# Mutations in a nanobody against a putative HNH endonuclease

Target, a putative HNH endonuclease: MPKQLLPHLEEIQRRYTYDPETGALCWRINQRRAKAGSPAGSVYSNGYLMVYVAGQPTLAHRVAWVLVTGEEPPDVIDHADRNPLNNAWTNLRASSMRLNQGNRTPTRGRKLPMGVREQGNKYAARMTQRGASIHLGTFGTIPEAEAAYRKAKAEYFC

Starting nanobody, numbered sequentially along the chain: EVQLVESGGGVVQPGGSLRLSCAASGFTSSFPTMYWYRQAAGIERELIASIDGWRDTKYVDSVKGRFTISRDNSENTMYLQMNSLRAEDTGLYYCARIKPGYGPSPGDFFYWGQGTLVTVSS

Folding the sequences together gives this model.
Amino acid sequence: MPKQLLPHLEEIQRRYTYDPETGALCWRINQRRAKAGSPAGSVYSNGYLMVYVAGQPTLAHRVAWVLVTGEEPPDVIDHADRNPLNNAWTNLRASSMRLNQGNRTPTRGRKLPMGVREQGNKYAARMTQRGASIHLGTFGTIPEAEAAYRKAKAEYFC
Amino acid sequence: EVQLVESGGGVVQPGGSLRLSCAASGFTSSFPTMYWYRQAAGIERELIASIDGWRDTKYVDSVKGRFTISRDNSENTMYLQMNSLRAEDTGLYYCARIKPGYGPSPGDFFYWGQGTLVTVSS
């Protein structure tokens, strides 16, 4: 699929429509073997709906993101109900999980920042507020976890 | 940074017309799908019309043939022409644009304006 979708926005808008309530991605104009208004795309073996952009198979939910937001989609878009064919807007959410796999920092023999704990191959950020432990997230690097801790602490003391 | 401002609401007799405007500012990307919602007293906001970046439009049945949504991308402005107004069209009218949602909890997935009041009374 294309690395960036916004360079192809005119093609995307011309060929496809998206209904955020239903998640339906449809042809805007007649194609050789499809009528305007009919469902666009094919389900691949990975369970995802794919459409063509710049002659390449492209994830339908990424095309939907561009159509409704006018912005490049994040690296990963998750389906909240775990149904990869449910592309309703309320079911699509941004994720950055790919960053965690490529940015692991070794921590053995190192002092971790306040609020940061090693958790498997990742780093958990936690803070205590009024006697309760609050999980702030799990991150691929120590700086990411520390940033989450510092942000949450500042917000709670406001 | 992002702002939507509606204008053009007012008081009108049944059968009358109004034209609403939604001025958008702070957006740095191509124009996405834009929406008009309305809210009558004691009722949830309801979607009434949308227009996408290719200017295709959709309407709920109750306004079809009476309302026309349009957009001027060079001025970052969306419009709603409302004709043949009825008492049941009374309400606060909002323009909206989808904003990205993050994480599992659904929040408000829209940027909203403040709304402009339309009153249809005899």
């Amino acid at each position: 699929m294309p690395k960036q979708l916004l360079p192809h926005l005119e093609e995307i808008q011309r060929r496809y429509t998206y209904d955020p309530e239903t998640g339906a991605l449809c042809w805007r104009i007649n194609q050789r073997r499809a009528k305007a208004g009919s469902p666009a795309g094919s389900v691949y073996s990975n369970g995802y709906l794919m459409v063509y952009v710049a002659g390449q198979p492209t994830l339908a939910h990424r095309v939907a993101w561009v159509l409704v937001t006018g912005e490049e989609p994040p690296d990963v878009i998750d389906h909240a109900d775990r149904n990869p064919l449910n592309n309703a807007w309320t079911n699509l959410r941004a994720s950055s999980m790919r960053l965690n796999q490529g940015n692991r920092t070794p921590t053995r023999g190192r002092k971790l920042p306040m609020g940061v704990r090693e958790q498997g191959n990742k780093y958990a950020a936690r803070m205590t507020q009024r006697g309760a432990s609050i999980h702030l997230g799990t991150f691929g690097t120590i700086p990411e976890a520390e940033a989450a801790y510092r942000k949450a602490k500042a917000e709670y003391f406001c | 940074e992002v702002q939507l401002v509606e204008s053009g609401g007012g008081v009108v007799q049944p059968g009358g017309s109004l034209r609403l405007s939604c001025a958008a500012s702070g957006f740095t990307s191509s124009f996405p799908t834009m929406y008009w919602y309305r809210q009558a007293a004691g009722i949830e906001r309801e979607l009434i019309a949308s227009i996408d970046g290719w200017r295709d439009t959709k309407y709920v049945d109750s306004v079809k043939g009476r309302f026309t949504i349009s957009r001027d991308n060079s001025e970052n402005t969306m419009y709603l022409q409302m004709n043949s107004l009825r008492a049941e069209d009374t309400g606060l009218y909002y323009c909206a644009r989808i904003k990205p949602g993050y994480g599992p909890s659904p929040g408000d997935f829209f940027y909203w304006g403040q709304g402009t009041l339309v009153t249809v009374s005899s």

All structures and outcomes described here were predicted rather than measured, and real binding may differ.

Design 1. Mutating binder Gly53 to Ala brought a decline in predicted binding relative to the starting design. This CDR2 glycine had only grazed target Gln13, and with alanine the binder could no longer be placed reliably. So faint a contact explained little, though the loop may have needed a backbone conformation that glycine adopts more easily.

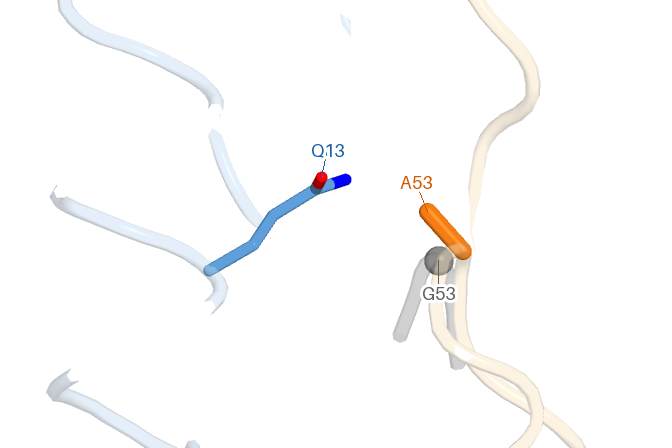
Binder Gly53 to Ala near target Gln13, overlaid on the earlier pose, with the old residue gray, the new one orange and the target blue. In every panel, a dashed line is a polar contact in that particular model; the text counts only contacts that most of the models share.

Design 2. The Pro104 to Trp form of the binder was predicted to grip the target less tightly than the starting design. The proline sat in CDR3, just within reach of target Arg93, and the mutant had no dependable docked position. Proline restricts the backbone, so its value may have lain in shaping the loop, or the indole may simply have been too bulky.

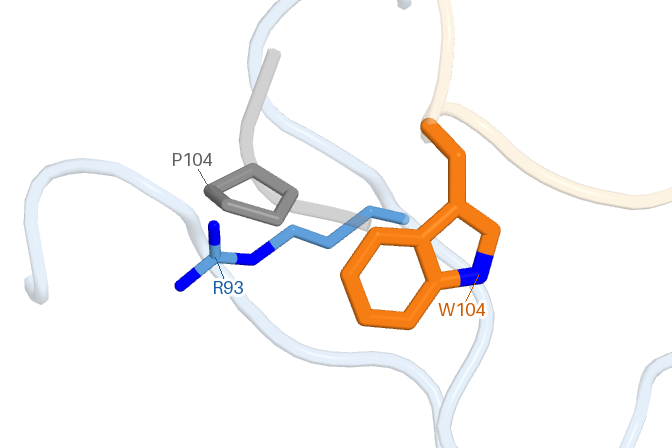
Binder Pro104 to Trp beside target Arg93, with the variant superimposed on the earlier pose.

Design 3. With Pro32 changed to Ala, the binder far outperformed the starting design in the prediction and became the best design so far. In CDR1, the proline had rested against target Val68 and Thr69, whereas alanine kept only the Thr69 contact. The binder shifted, and its Thr33 gained a main-chain hydrogen bond to the backbone of target Val68. Removing the rigid ring probably let the two backbones pair, which seemed worth more than the lost packing. Ala32 was carried forward.

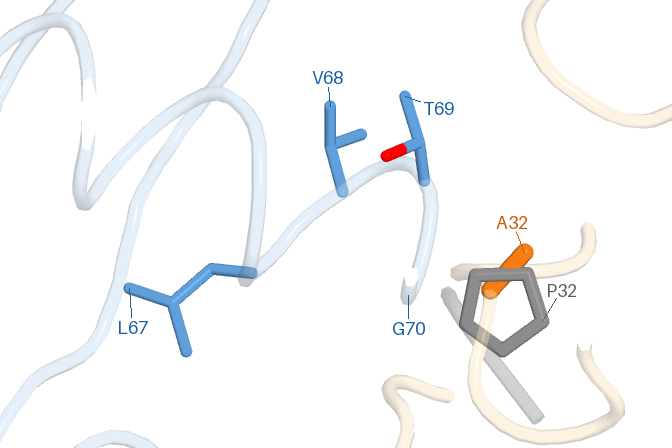
Binder Pro32 to Ala against target Leu67, Val68, Thr69 and Gly70.

Design 4. Introducing Thr28 to Val in the binder's CDR1 weakened predicted binding compared with the best design so far. Threonine had hydrogen bonded to target Glu71, while valine, similar in shape but lacking the hydroxyl, made no persistent contact. The binder moved and its Phe109 picked up packing against target Arg93, apparently too little to make up for the lost polar interaction.

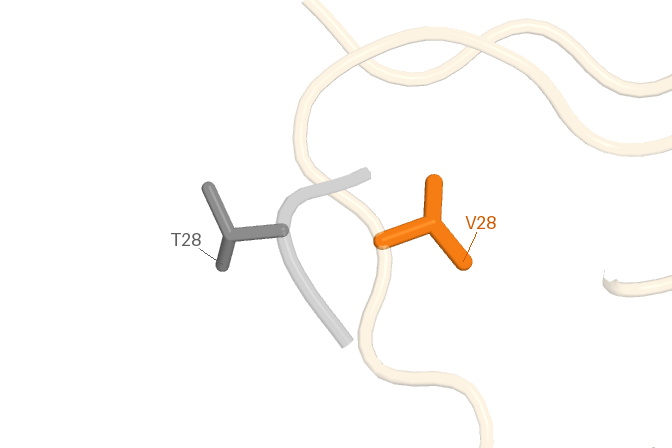
Binder Thr28 to Val, with the old binder overlaid on the new pose and no target residue near enough to draw.

Design 5. The Trp54 to Gln form of the binder had a far weaker predicted grip than the best design so far. From CDR2, the indole had lain across Glu10, Gln13 and Arg14 of a target helix and reached target Arg28 in a loop. In a shifted pose, glutamine hydrogen bonded to Gln13 and touched Gln13 and Arg28, but lost Glu10 and Arg14. A broad aromatic face suits the aliphatic stems and flat ends of such long polar side chains, and the new hydrogen bond seemed a poor substitute.

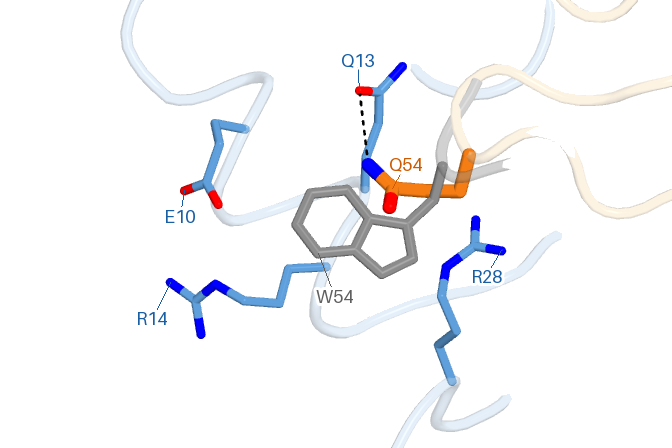
Binder Trp54 to Gln among target Glu10, Gln13, Arg14 and Arg28.

Design 6. Assessed with Asp52 changed to Trp, the binder fell far short of the best design so far in predicted binding. This CDR2 aspartate had formed a salt bridge with target Arg28, and the mutant yielded no trustworthy complex. Loss of the negative charge was a likely cause, perhaps aggravated by the added bulk.

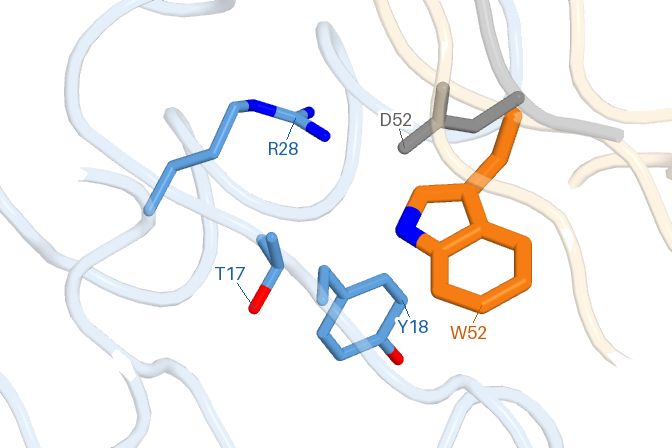
Binder Asp52 to Trp, placed on the earlier pose, with target Thr17, Tyr18 and Arg28.

Design 7. Combining Trp54 to Gln with Gly101 to Phe in the binder produced a steep drop in predicted binding from the best design so far. Trp54 had covered the target helix and Arg28, and Gly101 in CDR3 had paired its backbone with that of target Ala94. The double mutant could not be docked with confidence. Since Gln54 was already very damaging alone, the effect of Phe101 remained unclear.

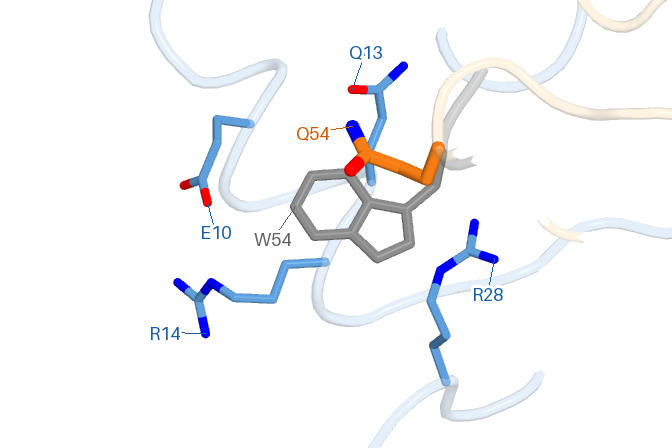
Binder Trp54 to Gln, with the variant overlaid on the earlier pose beside target Glu10, Gln13, Arg14 and Arg28.

Design 8. The Trp54 to Ser binder was expected to hold the target much less tightly than the best design so far. The pose changed, and serine reached only target Gln13, giving up Glu10, Arg14 and Arg28. As with glutamine, the likely problem was the surface left uncovered.

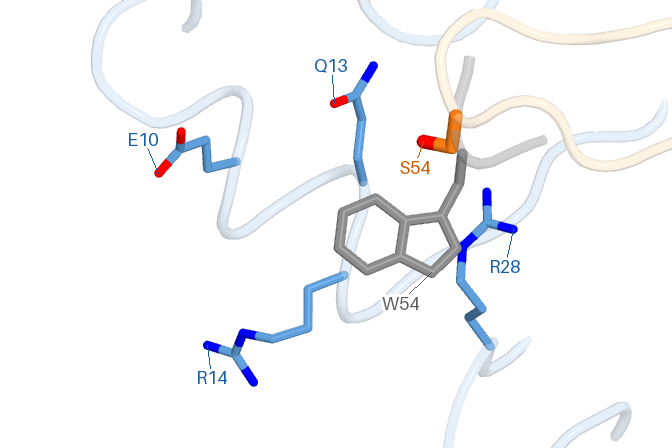
Binder Trp54 to Ser facing target Glu10, Gln13, Arg14 and Arg28.

Design 9. Carrying both Ala32 to Gly and Trp54 to Val, the binder was computed to perform far below the best design so far. Glycine traded alanine's packing on target Thr69 for glancing contacts with Val68, Thr69 and Gly70, and valine retained only Gln13 of the tryptophan's partners. The binder shifted, bringing its Phe109 against target Arg93. The two mutations could not be separated, but the contacts suggested that a small hydrophobic side chain covered the helix no better than serine had.

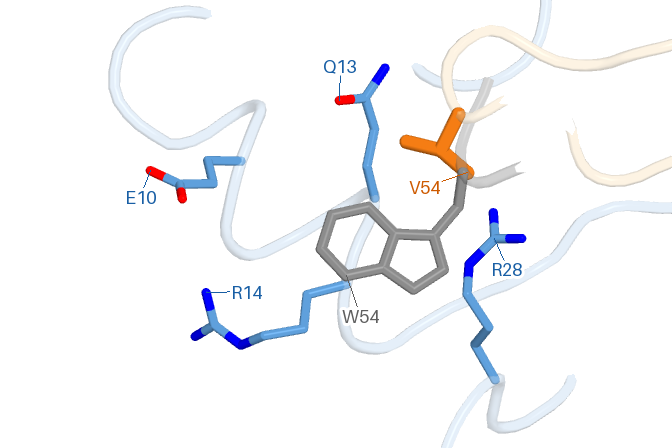
Binder Trp54 to Val alongside target Glu10, Gln13, Arg14 and Arg28.

Design 10. Introducing Ser29 to His and Tyr102 to Trp into the binder gave a large decline in predicted binding against the best design so far. Ser29 in CDR1 had touched target Gly70 and hydrogen bonded to its backbone, while Tyr102 in CDR3 had leaned on target Ala94. No reliable binding mode emerged afterwards. Both replacements were larger and either might have crowded its site, but neither was tested alone.

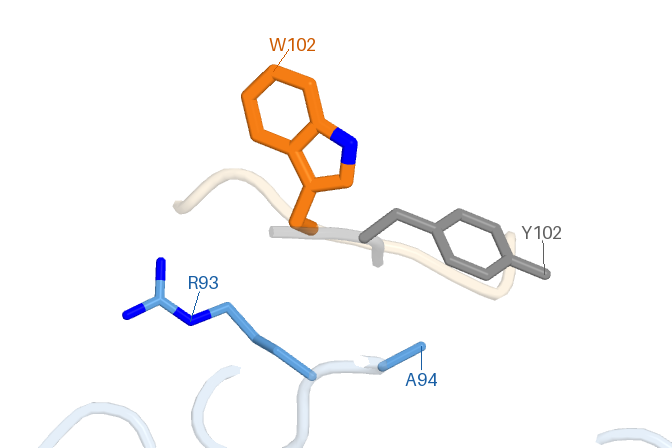
Binder Tyr102 to Trp near target Arg93 and Ala94, with the variant superimposed on the earlier pose.

Design 11. The form of the binder with Ala32 to Met and Thr33 to Val was predicted to grip far more loosely than the best design so far. Ala32 had sat against target Thr69, and Thr33 had both packed against target Val68 and paired with its backbone. The mutant's placement was too uncertain to assign contacts. A long methionine may have obstructed this close approach, although losing the threonine hydroxyl could also have mattered.

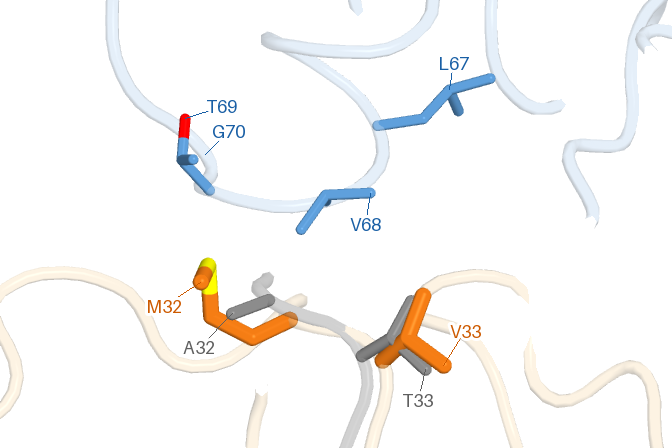
Binder Ala32 to Met and Thr33 to Val beside target Leu67, Val68, Thr69 and Gly70.

Design 12. Modelled with Asp52 changed to Phe, the binder greatly underperformed the best design so far. The salt bridge to target Arg28 gave way to packing against target Pro20, and the binder repositioned. Its Phe31 gained contact with target Gly70, and its Thr33 gained a hydrogen bond to the backbone of target Val68. However, binder Trp54 came away from target Glu10, Arg14 and Arg28, and binder Arg55 ended up near the similarly charged Arg28. The aspartate thus appeared to help hold the rest of CDR2 in register.

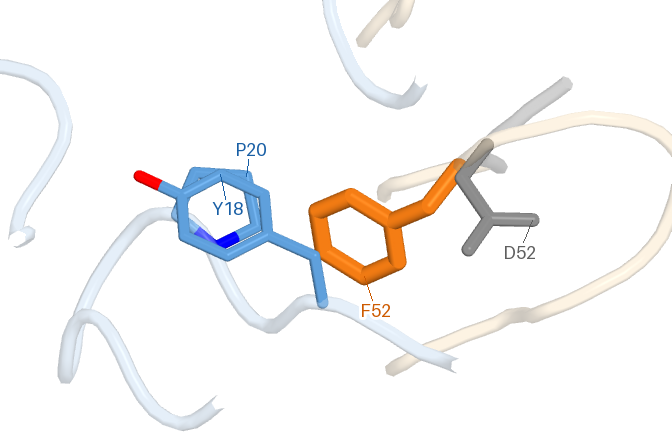
Binder Asp52 to Phe near target Tyr18 and Pro20, with the old binder overlaid on the new pose.

Design 13. Mutating binder Asp52 to Pro left predicted binding far below that of the best design so far. Proline had no charge to offer target Arg28, and no convincing complex was obtained. It may also have distorted the loop, but the loss shared by Trp, Phe and Pro was the carboxylate, which made that the simplest explanation.

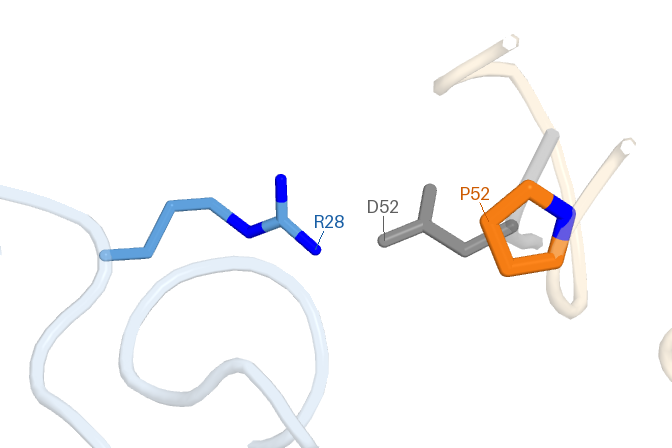
Binder Asp52 to Pro next to target Arg28.

Design 14. The Gly101 to Arg form of the binder was predicted to grip more tightly than the best design so far, and took its place. Arginine preserved the backbone pairing with target Ala94, added a hydrogen bond to the backbone of target Thr90, and lay against Arg93 on the target strand. That brought like charges together, but arginines can stack, and the added contacts presumably outweighed the repulsion. Arg101 was carried forward with Ala32.

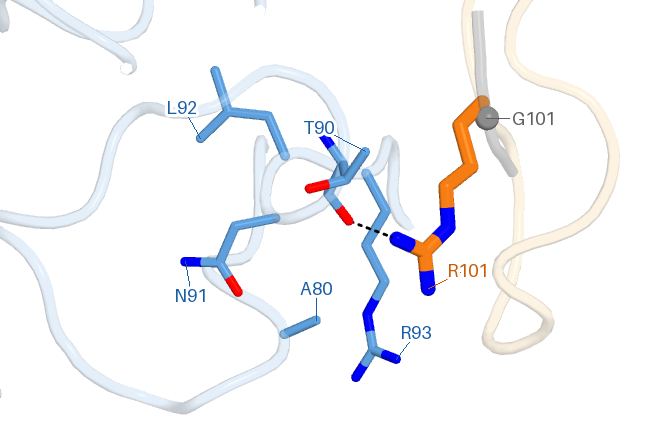
Binder Gly101 to Arg with target Ala80, Thr90, Asn91, Leu92 and Arg93.

Design 15. With Phe31 to Tyr and Ile98 to Tyr together, the binder outperformed the best design so far in the prediction, and both mutations were kept. In CDR1, Tyr31 maintained the contact with target Leu9, added one with Gly70, and hydrogen bonded through its own backbone to target Gln13. In CDR3, Tyr98 occupied the same hydrophobic patch as isoleucine, formed by target Pro20, Val68 and Trp89. Binder Thr33 gained a hydrogen bond to the backbone of target Leu67, and binder Arg97 gained a salt bridge with target Glu71. Meanwhile, binder Thr28 let go of Glu71 and binder Ser29 of Gly70. The exchange seemed favorable overall, but neither tyrosine could be credited alone.

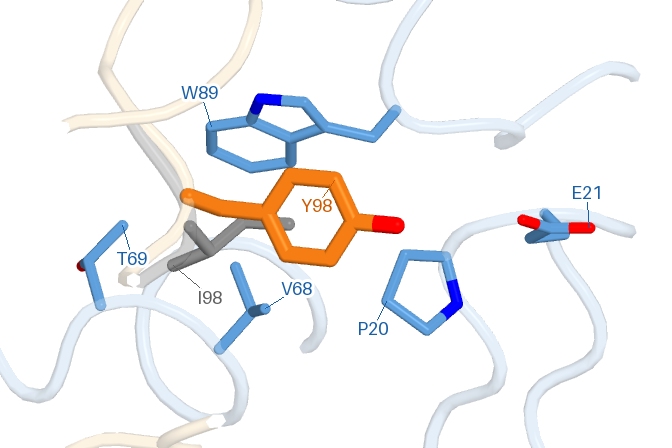
Binder Ile98 to Tyr among target Pro20, Glu21, Val68, Thr69 and Trp89.

Design 15 was the best overall, carrying Phe31 to Tyr, Pro32 to Ala, Ile98 to Tyr and Gly101 to Arg. Its interface was modelled with confidence, and its predicted binding was far better than that of the starting design.

Final sequence: EVQLVESGGGVVQPGGSLRLSCAASGFTSSYATMYWYRQAAGIERELIASIDGWRDTKYVDSVKGRFTISRDNSENTMYLQMNSLRAEDTGLYYCARYKPRYGPSPGDFFYWGQGTLVTVSS

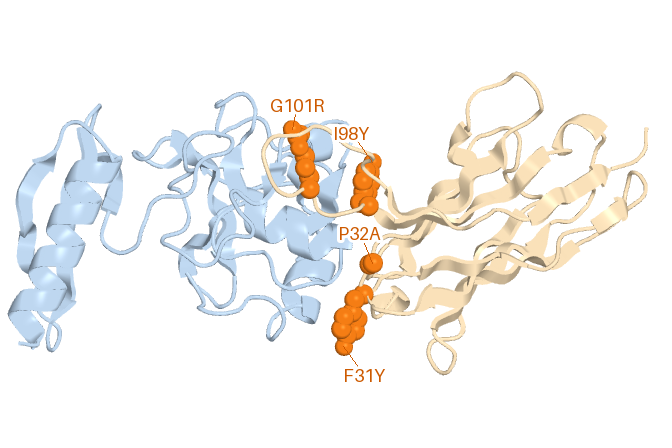
The whole final complex, with the target pale blue, the binder pale orange and the side chains that differ from the start shown as orange spheres.

In the binder's CDR2, the predictions favored tryptophan at 54, spread over target Glu10, Gln13, Arg14 and Arg28, and aspartate at 52, which joined binder Asp56 in pairing with Arg28. In CDR1 they favored a small alanine at 32, apparently so that Thr33 could meet the target backbone at Val68. Target Glu71 seemed to want a polar partner, supplied first by binder Thr28 and finally by Arg97.

In CDR3 they favored arginine at 101, reaching target Thr90 and Arg93 while the backbones of binder residues 101 and 103 bonded to target Ala94. Tyrosines at binder positions 31 and 98 were favored as a pair, the former against target Leu9 and the latter on Pro20, Val68 and Trp89. Binder Pro100 on target Trp65 and binder Phe109 on target Trp89 and Thr90 added packing, though neither was varied.

The predictions argued against shrinking binder Trp54, replacing Asp52 with a nonpolar residue, or having proline at 32. Less strongly, they disfavored valine at 28, alanine at 53 and tryptophan at 104, where the last two suggested that a residue with little target contact can still matter to its loop.